Target, L-rhamnose mutarotase from Halobacteria: MARIAFHLEIADGQREAYREAHEDVPEWLEEAYLDSDAGLETYSVFEQDGHVFGFMELEDPEAIEEVMETSDAQARWAEQMDGITVDDDSDQWMDEVYRMI

Starting nanobody, numbered sequentially along its chain: EVQLVESGGGLVKPGGSLRLSCAASGFTISKYKMAWFRQAPGKEREFVSAIARFGSTYYADSVKGRFTISRDNAKNSLYLQMNSLRAEDTAVYYCAANNSLFGPINDPKYYDYWGQGTLVTVSS

The predicted pose of the binder on its target:
């Protein structure tokens, strides 16, 4: 199982909009991830003070990358998040520095 | 200072091959989405190929099966092997880098860094 994690920032004043968007995540977005060949086991998104951390455990990072880079579902979601998240985040994917289990 | 420098362009006959190189400095290419775009005279810049953070590769339909993208992280360089070249492949080829998390990989607006380009001419 691979573990991958990312960070992004919420645009000033958009924290509530970000949280509301995640209260009812569309089935078409979830299906794009779950129907992939990635073997997605968990996907959680955490937020504190305008900082977002996403975490996935999965079999194949390249397969989930394909969903994120090419799927119509991800493109639709990115459009809905336009203006809510900061577009130019240089810390996109983080390195795993410790694993206990 | 971020720089991308393409090389390997030239004149080649139809059916021939070329290998383009892009040397990167000022950043680590393995942390970026890296792509080739091309622009023929009088046309808009179009997507050719990309390699993303985790190594997945993408190709425009017009080049699938003929072109192969790769990177060498130790040399901080991106490559495009172009086989079975056709006249319609004639263009200036650009290396580009993108660090957006969720932008589509084939959209040039998400690429922040661009090389100067290298000319490929496919002609009898």
């Amino acid at each position: 199982m691979a573990r991958i994690a990312f960070h992004l920032e919420i645009a000033d004043g958009q924290r509530e909009a970000y949280r509301e968007a995640h209260e009812d995540v569309p089935e078409w977005l979830e299906e794009a991830y779950l129907d992939s060949d990635a073997g997605l086991e968990t996907y959680s998104v955490f937020e504190q003070d305008g900082h977002v951390f996403g975490f996935m455990e999965l079999e194949d990072p390249e397969a989930i990358e394909e969903v994120m880079e090419t799927s119509d579902a991800q493109a639709r979601w990115a459009e809905q998040m336009d203006g809510i998240t900061v577009d130019d985040d240089s810390d996109q994917w983080m390195d795993e520095v410790y694993r206990m289990i | 200072e971020v720089q991308l420098v393409e090389s390997g362009g030239g004149l080649v006959k139809p059916g021939g091959s070329l290998r383009l190189s892009c040397a990167a400095s000022g950043f680590t290419i393995s942390k970026y989405k890296m792509a080739w775009f091309r622009q023929a005279p009088g046309k808009e810049r179009e997507f050719v190929s990309a390699i993303a953070r985790f190594g997945s590769t993408y190709y425009a339909d017009s080049v699938k099966g003929r072109f192969t993208i790769s990177r060498d992280n130790a040399k901080n360089s991106l490559y495009l092997q172009m086989n079975s070249l056709r006249a319609e492949d004639t263009a200036v080829y650009y290396c580009a880098a993108n660090n957006s998390l969720f932008g589509p990989i084939n959209d040039p607006k998400y690429y922040d860094y661009w090389g100067q380009g290298t000319l490929v001419t496919v002609s009898s």

Every structure and outcome here is a computed prediction, not a laboratory measurement.

## Design 1: S100T and L101I

Problem: Do S100T and L101I, in the binder's CDR3 loop, improve binding, or are they a liability?

Solution: They improve predicted binding, and this design becomes the current lead. S100 only grazes target D87 and Q92, whereas T100, with its extra methyl group, rests against D87. I101 keeps leucine's contacts with target F6, Q92 and W93, though binder R53 loses its salt bridge to target D95. The beta-branched side chains may steady the loop, but neither can be credited alone.

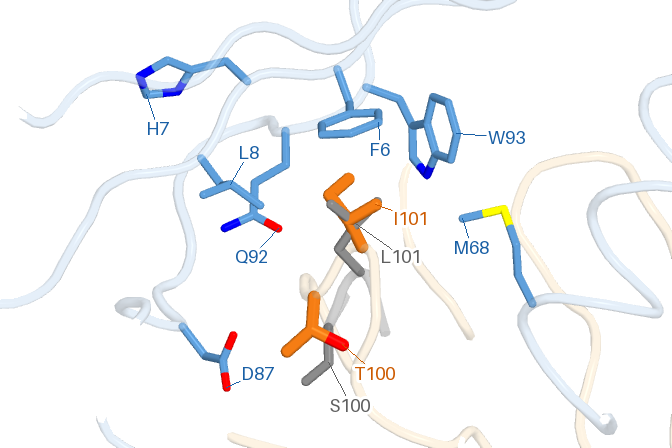
S100T and L101I near target F6, D87, Q92 and W93, with old side chains gray, new ones orange and target residues blue. Here and below, any dashes link polar atoms that lie close in one sampled model; the text follows the consensus of the predictions, so the two can differ.

## Design 2: A52S and T100R

Problem: A52S in CDR2 with T100R in CDR3: keep or toss, binding-wise?

Solution: Either; predicted binding is about the same, so the current lead stays. S52 sits against target E65 as alanine does. R100 forms a salt bridge with target D87 and a hydrogen bond to the D88 backbone, yet the pair brings no net gain.

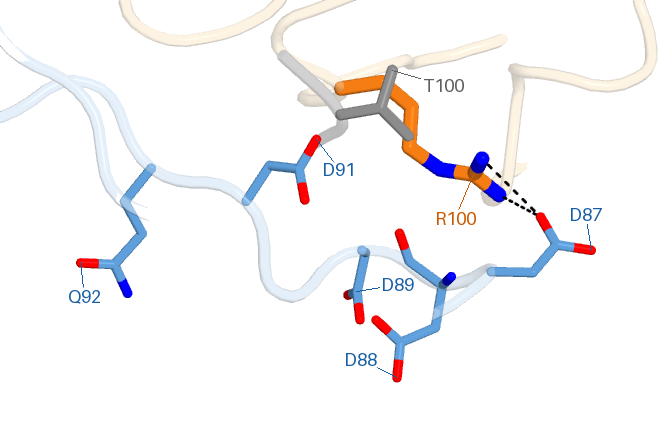
T100R beside target D87, D88 and D89.

## Design 3: N99Q

Problem: Could N99Q in CDR3 weaken the interaction with the target?

Solution: Unlikely; it is predicted to stay similar, and the current lead keeps N99. The longer amide trades a hydrogen bond to the backbone of target D88 for packing against that residue, while still touching D89.

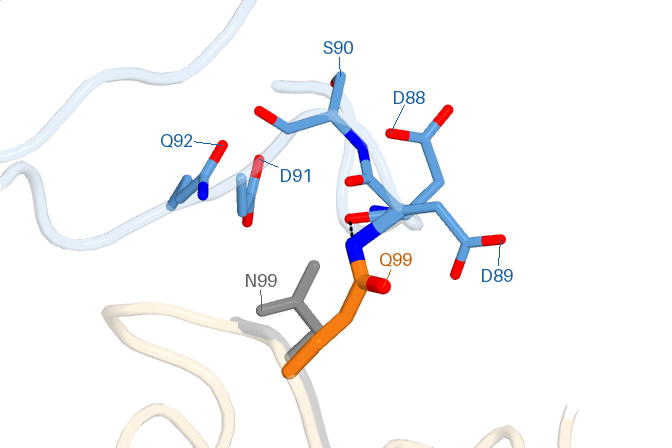
N99Q beside target D88, D89 and D91.

## Design 4: Y110K

Problem: Does Y110K in CDR3 help binding or hinder it?

Solution: It helps predicted binding and joins the current lead. Tyrosine only brushes target D82 and D87, while lysine forms a salt bridge with D87, so a positive charge probably suits this acidic loop. Elsewhere, binder R53 regains its bridge to target D95, and binder F102 loses its packing against target F6 and L8.

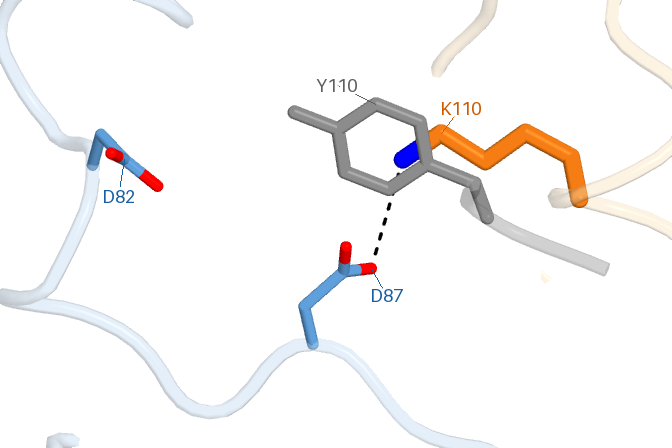
Y110K beside target D82 and D87.

## Design 5: S56A

Problem: S56A in CDR2: keep or toss?

Solution: Toss; modelled binding worsens. S56 hydrogen-bonds to target E65 through both its backbone and its hydroxyl. Alanine makes neither bond and only skims target E62 and E65, suggesting that the hydroxyl helps hold CDR2 against the carboxylate.

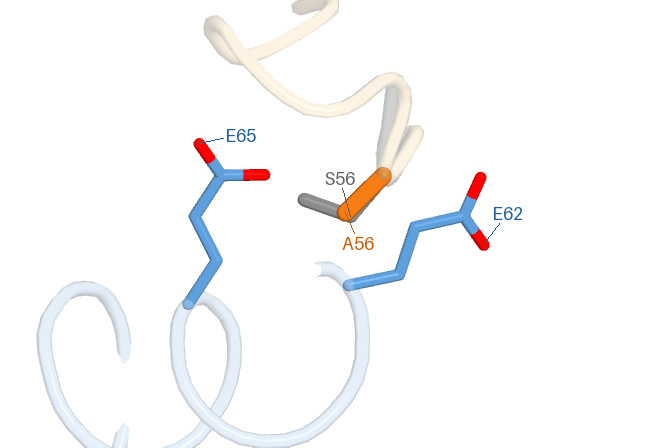
S56A beside target E62 and E65.

## Design 6: T100R

Problem: Could T100R on its own weaken the interaction?

Solution: Unlikely; it is expected to strengthen it, and R100 enters the current lead. T100 by now lies against target D91, whereas arginine makes a salt bridge with target D87 and a hydrogen bond to the D88 backbone. Its reach and charge plausibly suit the acidic loop. Design 2 makes these same bonds without a gain, but it carries A52S and lacks K110, and either difference could matter.

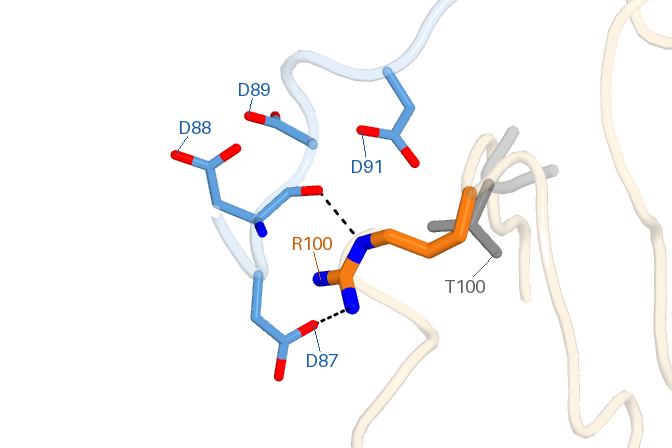
T100R beside target D87, D88 and D91.

## Design 7: I101L and G103A

Problem: Do I101L and G103A in CDR3 improve binding, or are they a liability?

Solution: They are a predicted liability and are dropped. L101 retains isoleucine's contacts, but A103 loses glycine's backbone-to-backbone hydrogen bond with target M68. Binder N99 and I105 also lose hydrogen bonds to the target. Suspicion falls on G103A, although this design does not isolate it.

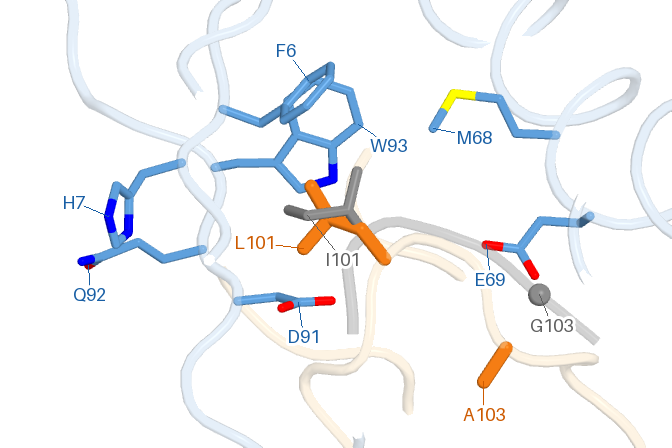
I101L and G103A near target F6, M68, E69 and W93.

## Design 8: Y58F

Problem: Y58F in CDR2: keep or toss, as far as binding goes?

Solution: Either; computed binding is essentially unaffected, and the current lead retains Y58. Both rings lie against target E66, E69 and T70, so the hydroxyl appears dispensable.

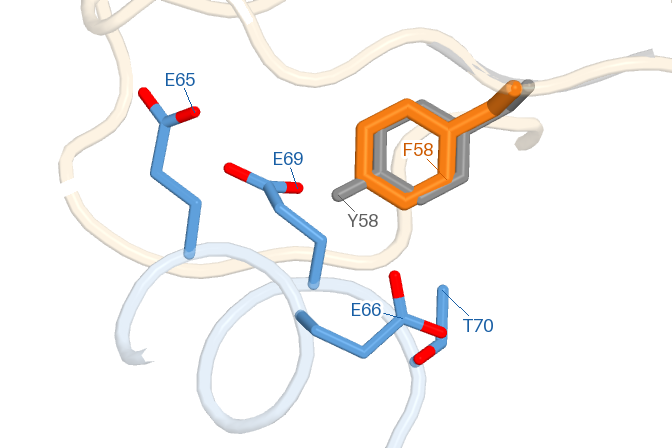
Y58F beside target E66, E69 and T70.

## Design 9: S56H

Problem: Could S56H in CDR2 weaken the interaction with the target?

Solution: Yes, weaker binding is predicted, so S56 stays. Histidine touches target E62, E65 and E66 and keeps the backbone hydrogen bond to E65, but loses the side-chain one. Binder G103 and I105 lose backbone bonds too. As with alanine, the missing hydroxyl may be the cost.

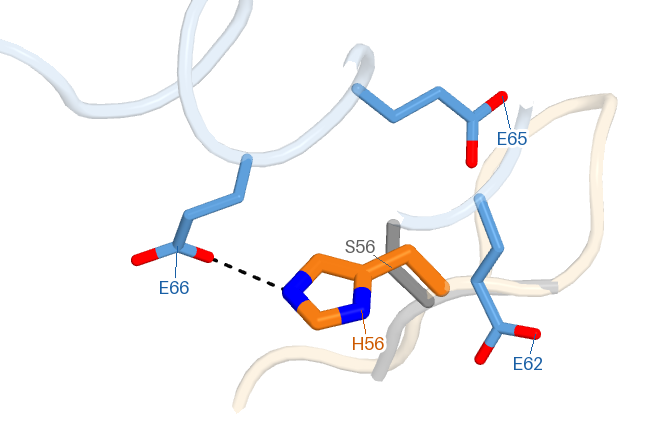
S56H beside target E62, E65 and E66.

## Design 10: G103I

Problem: Is G103I in CDR3 an asset to binding or a liability?

Solution: It is a liability in the prediction and is discarded. The backbone hydrogen bond with target M68 disappears, and isoleucine offers only glancing contact with target E69 and A78. Glycine may allow a close approach or backbone shape that a side chain prevents.

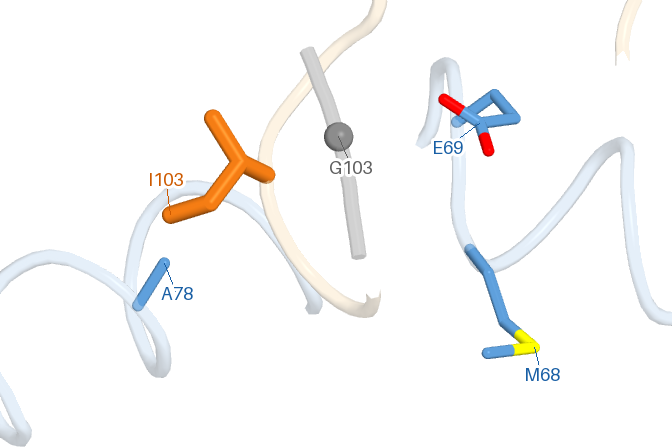
G103I near target M68, E69 and A78.

## Design 11: F102M

Problem: F102M in CDR3: keep or toss?

Solution: Toss; predicted binding worsens. Phenylalanine in the current lead nestles against target F6, L8, M68 and Q74, while methionine scarcely reaches target Q74 and D91. This largely hydrophobic patch seems to prefer a broad, rigid ring to a flexible chain.

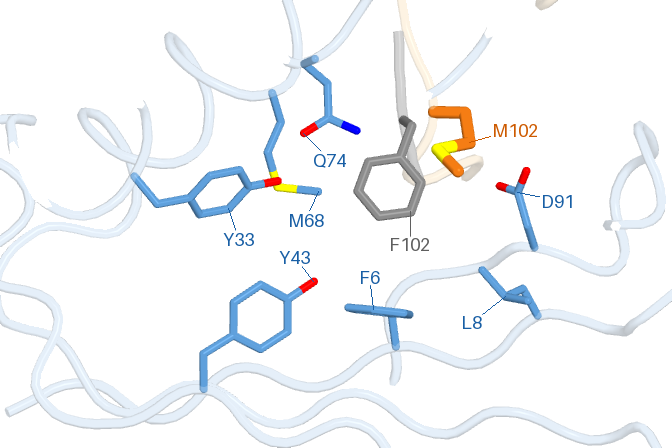
F102M near target F6, L8, M68 and Q74.

## Design 12: N99Y

Problem: Could N99Y in CDR3 loosen the interaction?

Solution: Yes, it is expected to, and the edit is left behind. N99 now hydrogen-bonds to the backbones of target D89 and D91; tyrosine gives up both bonds and leans on target Q92. Binder R100 and I101 each lose a hydrogen bond as well. Since glutamine is tolerated in an earlier lead, the bulky ring may be what unsettles the loop.

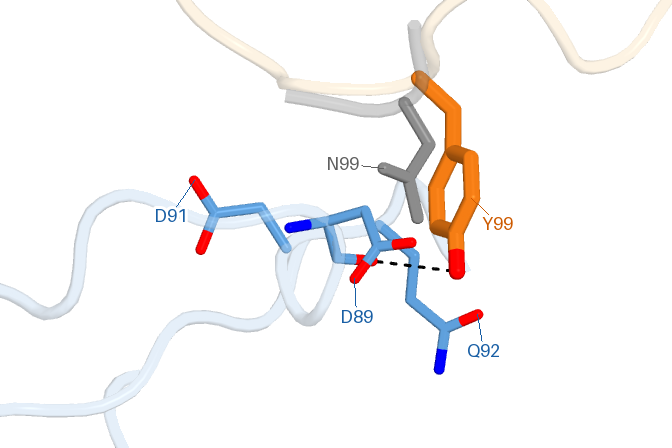
N99Y beside target D89, D91 and Q92.

## Design 13: G103E

Problem: Does G103E in CDR3 improve binding, or is it a liability?

Solution: It is a predicted liability, so G103 remains. Glutamate loses the backbone bond to target M68 and brings a negative charge close to target D87. Repulsion may contribute, but the lost bond is common to all three replacements of this glycine.

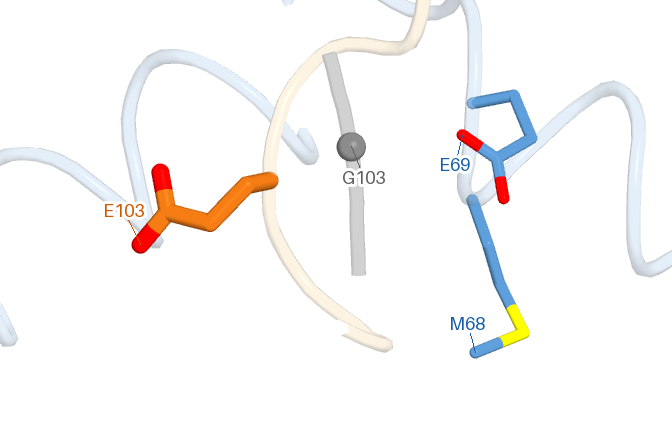
G103E near target M68 and E69.

## Design 14: A52N

Problem: A52N in CDR2: keep or toss, binding-wise?

Solution: Toss; modelled binding is far worse. Alanine fits against target E65, whereas asparagine hydrogen-bonds to target E69. New polar contacts form nearby, but binder R53 loses its backbone bond to target E65, binder F54 leaves target I4, and binder K31 loses its salt bridge to target D95. With serine tolerated in design 2, asparagine is probably too large to leave CDR2 seated as before.

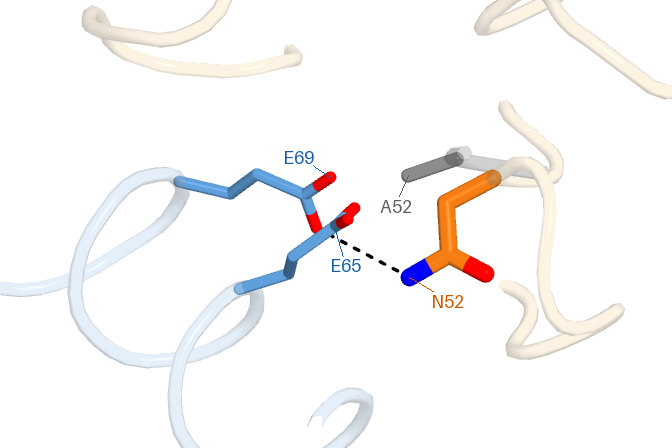
A52N beside target E65 and E69.

## Design 15: R53Y and I101L

Problem: Could R53Y in CDR2 with I101L in CDR3 weaken the interaction?

Solution: Unlikely; predicted binding stays similar, and the current lead is unchanged. Y53 preserves arginine's backbone bond to target E65 and its packing against W93, neither of which needs a positive charge. L101 gains contact with target L8 but loses its bond to D91, while binder F102 slips off target F6 and L8. These shifts may offset one another.

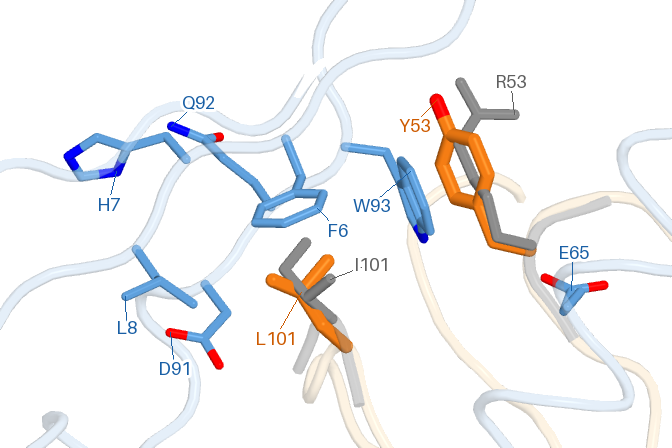
R53Y and I101L near target F6, L8, E65 and W93.

## Design 16: K31H and P104L

Problem: Do K31H in CDR1 and P104L in CDR3 help binding or hurt it?

Solution: They hurt predicted binding, and neither is kept. H31 loses lysine's salt bridge to target D95 and finds no lasting contact. L104, like proline, only grazes the target, and neighboring binder G103 loses its bond to target M68. Lost charge or a loop loosened without proline could each be responsible.

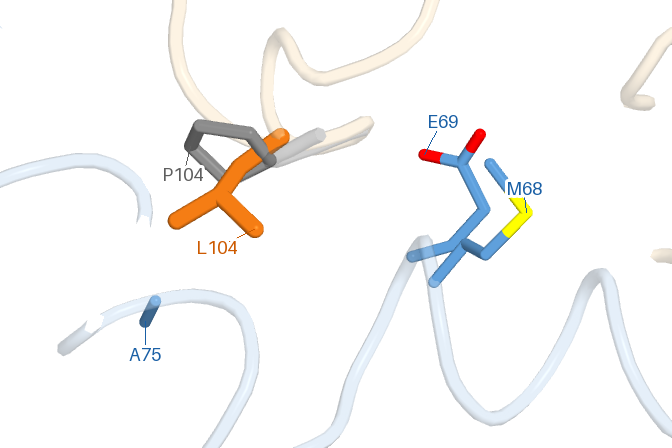
P104L near target M68, E69 and A75.

## What does this target want from a binder?

The best overall is design 6, which carries S100R, L101I and Y110K relative to the start. Its predicted binding is far better than the starting nanobody's, with moderate confidence in the modelled interface.

Final sequence: EVQLVESGGGLVKPGGSLRLSCAASGFTISKYKMAWFRQAPGKEREFVSAIARFGSTYYADSVKGRFTISRDNAKNSLYLQMNSLRAEDTAVYYCAANNRIFGPINDPKKYDYWGQGTLVTVSS

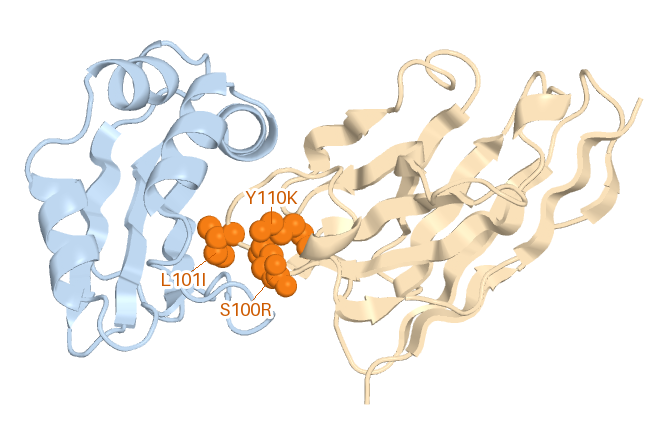
The final complex, with the target pale blue, the binder pale orange and the side chains changed by S100R, L101I and Y110K as orange spheres.

The predictions favor positive charges facing the target's acidic surface: binder R100 and K110 at target D87, alongside the bridges from binder K31 to target D95 and from the unedited binder K33 to target E69. For the hydrophobic surface around target F6, L8, M68 and W93, they favor a branched aliphatic side chain at binder position 101 and an aromatic ring at 102. Binder F54, never varied, adds packing against target I4, P61 and W93.

Along the target helix bearing E65 and M68, they favor small binder residues: alanine or perhaps serine at 52, serine at 56 and glycine at 103. Binder position 58 accepts tyrosine or phenylalanine, and 99 accepts asparagine or glutamine. They argue against extra bulk at 52, losing the hydroxyl at 56, tyrosine at 99, methionine at 102 and adding a side chain at 103.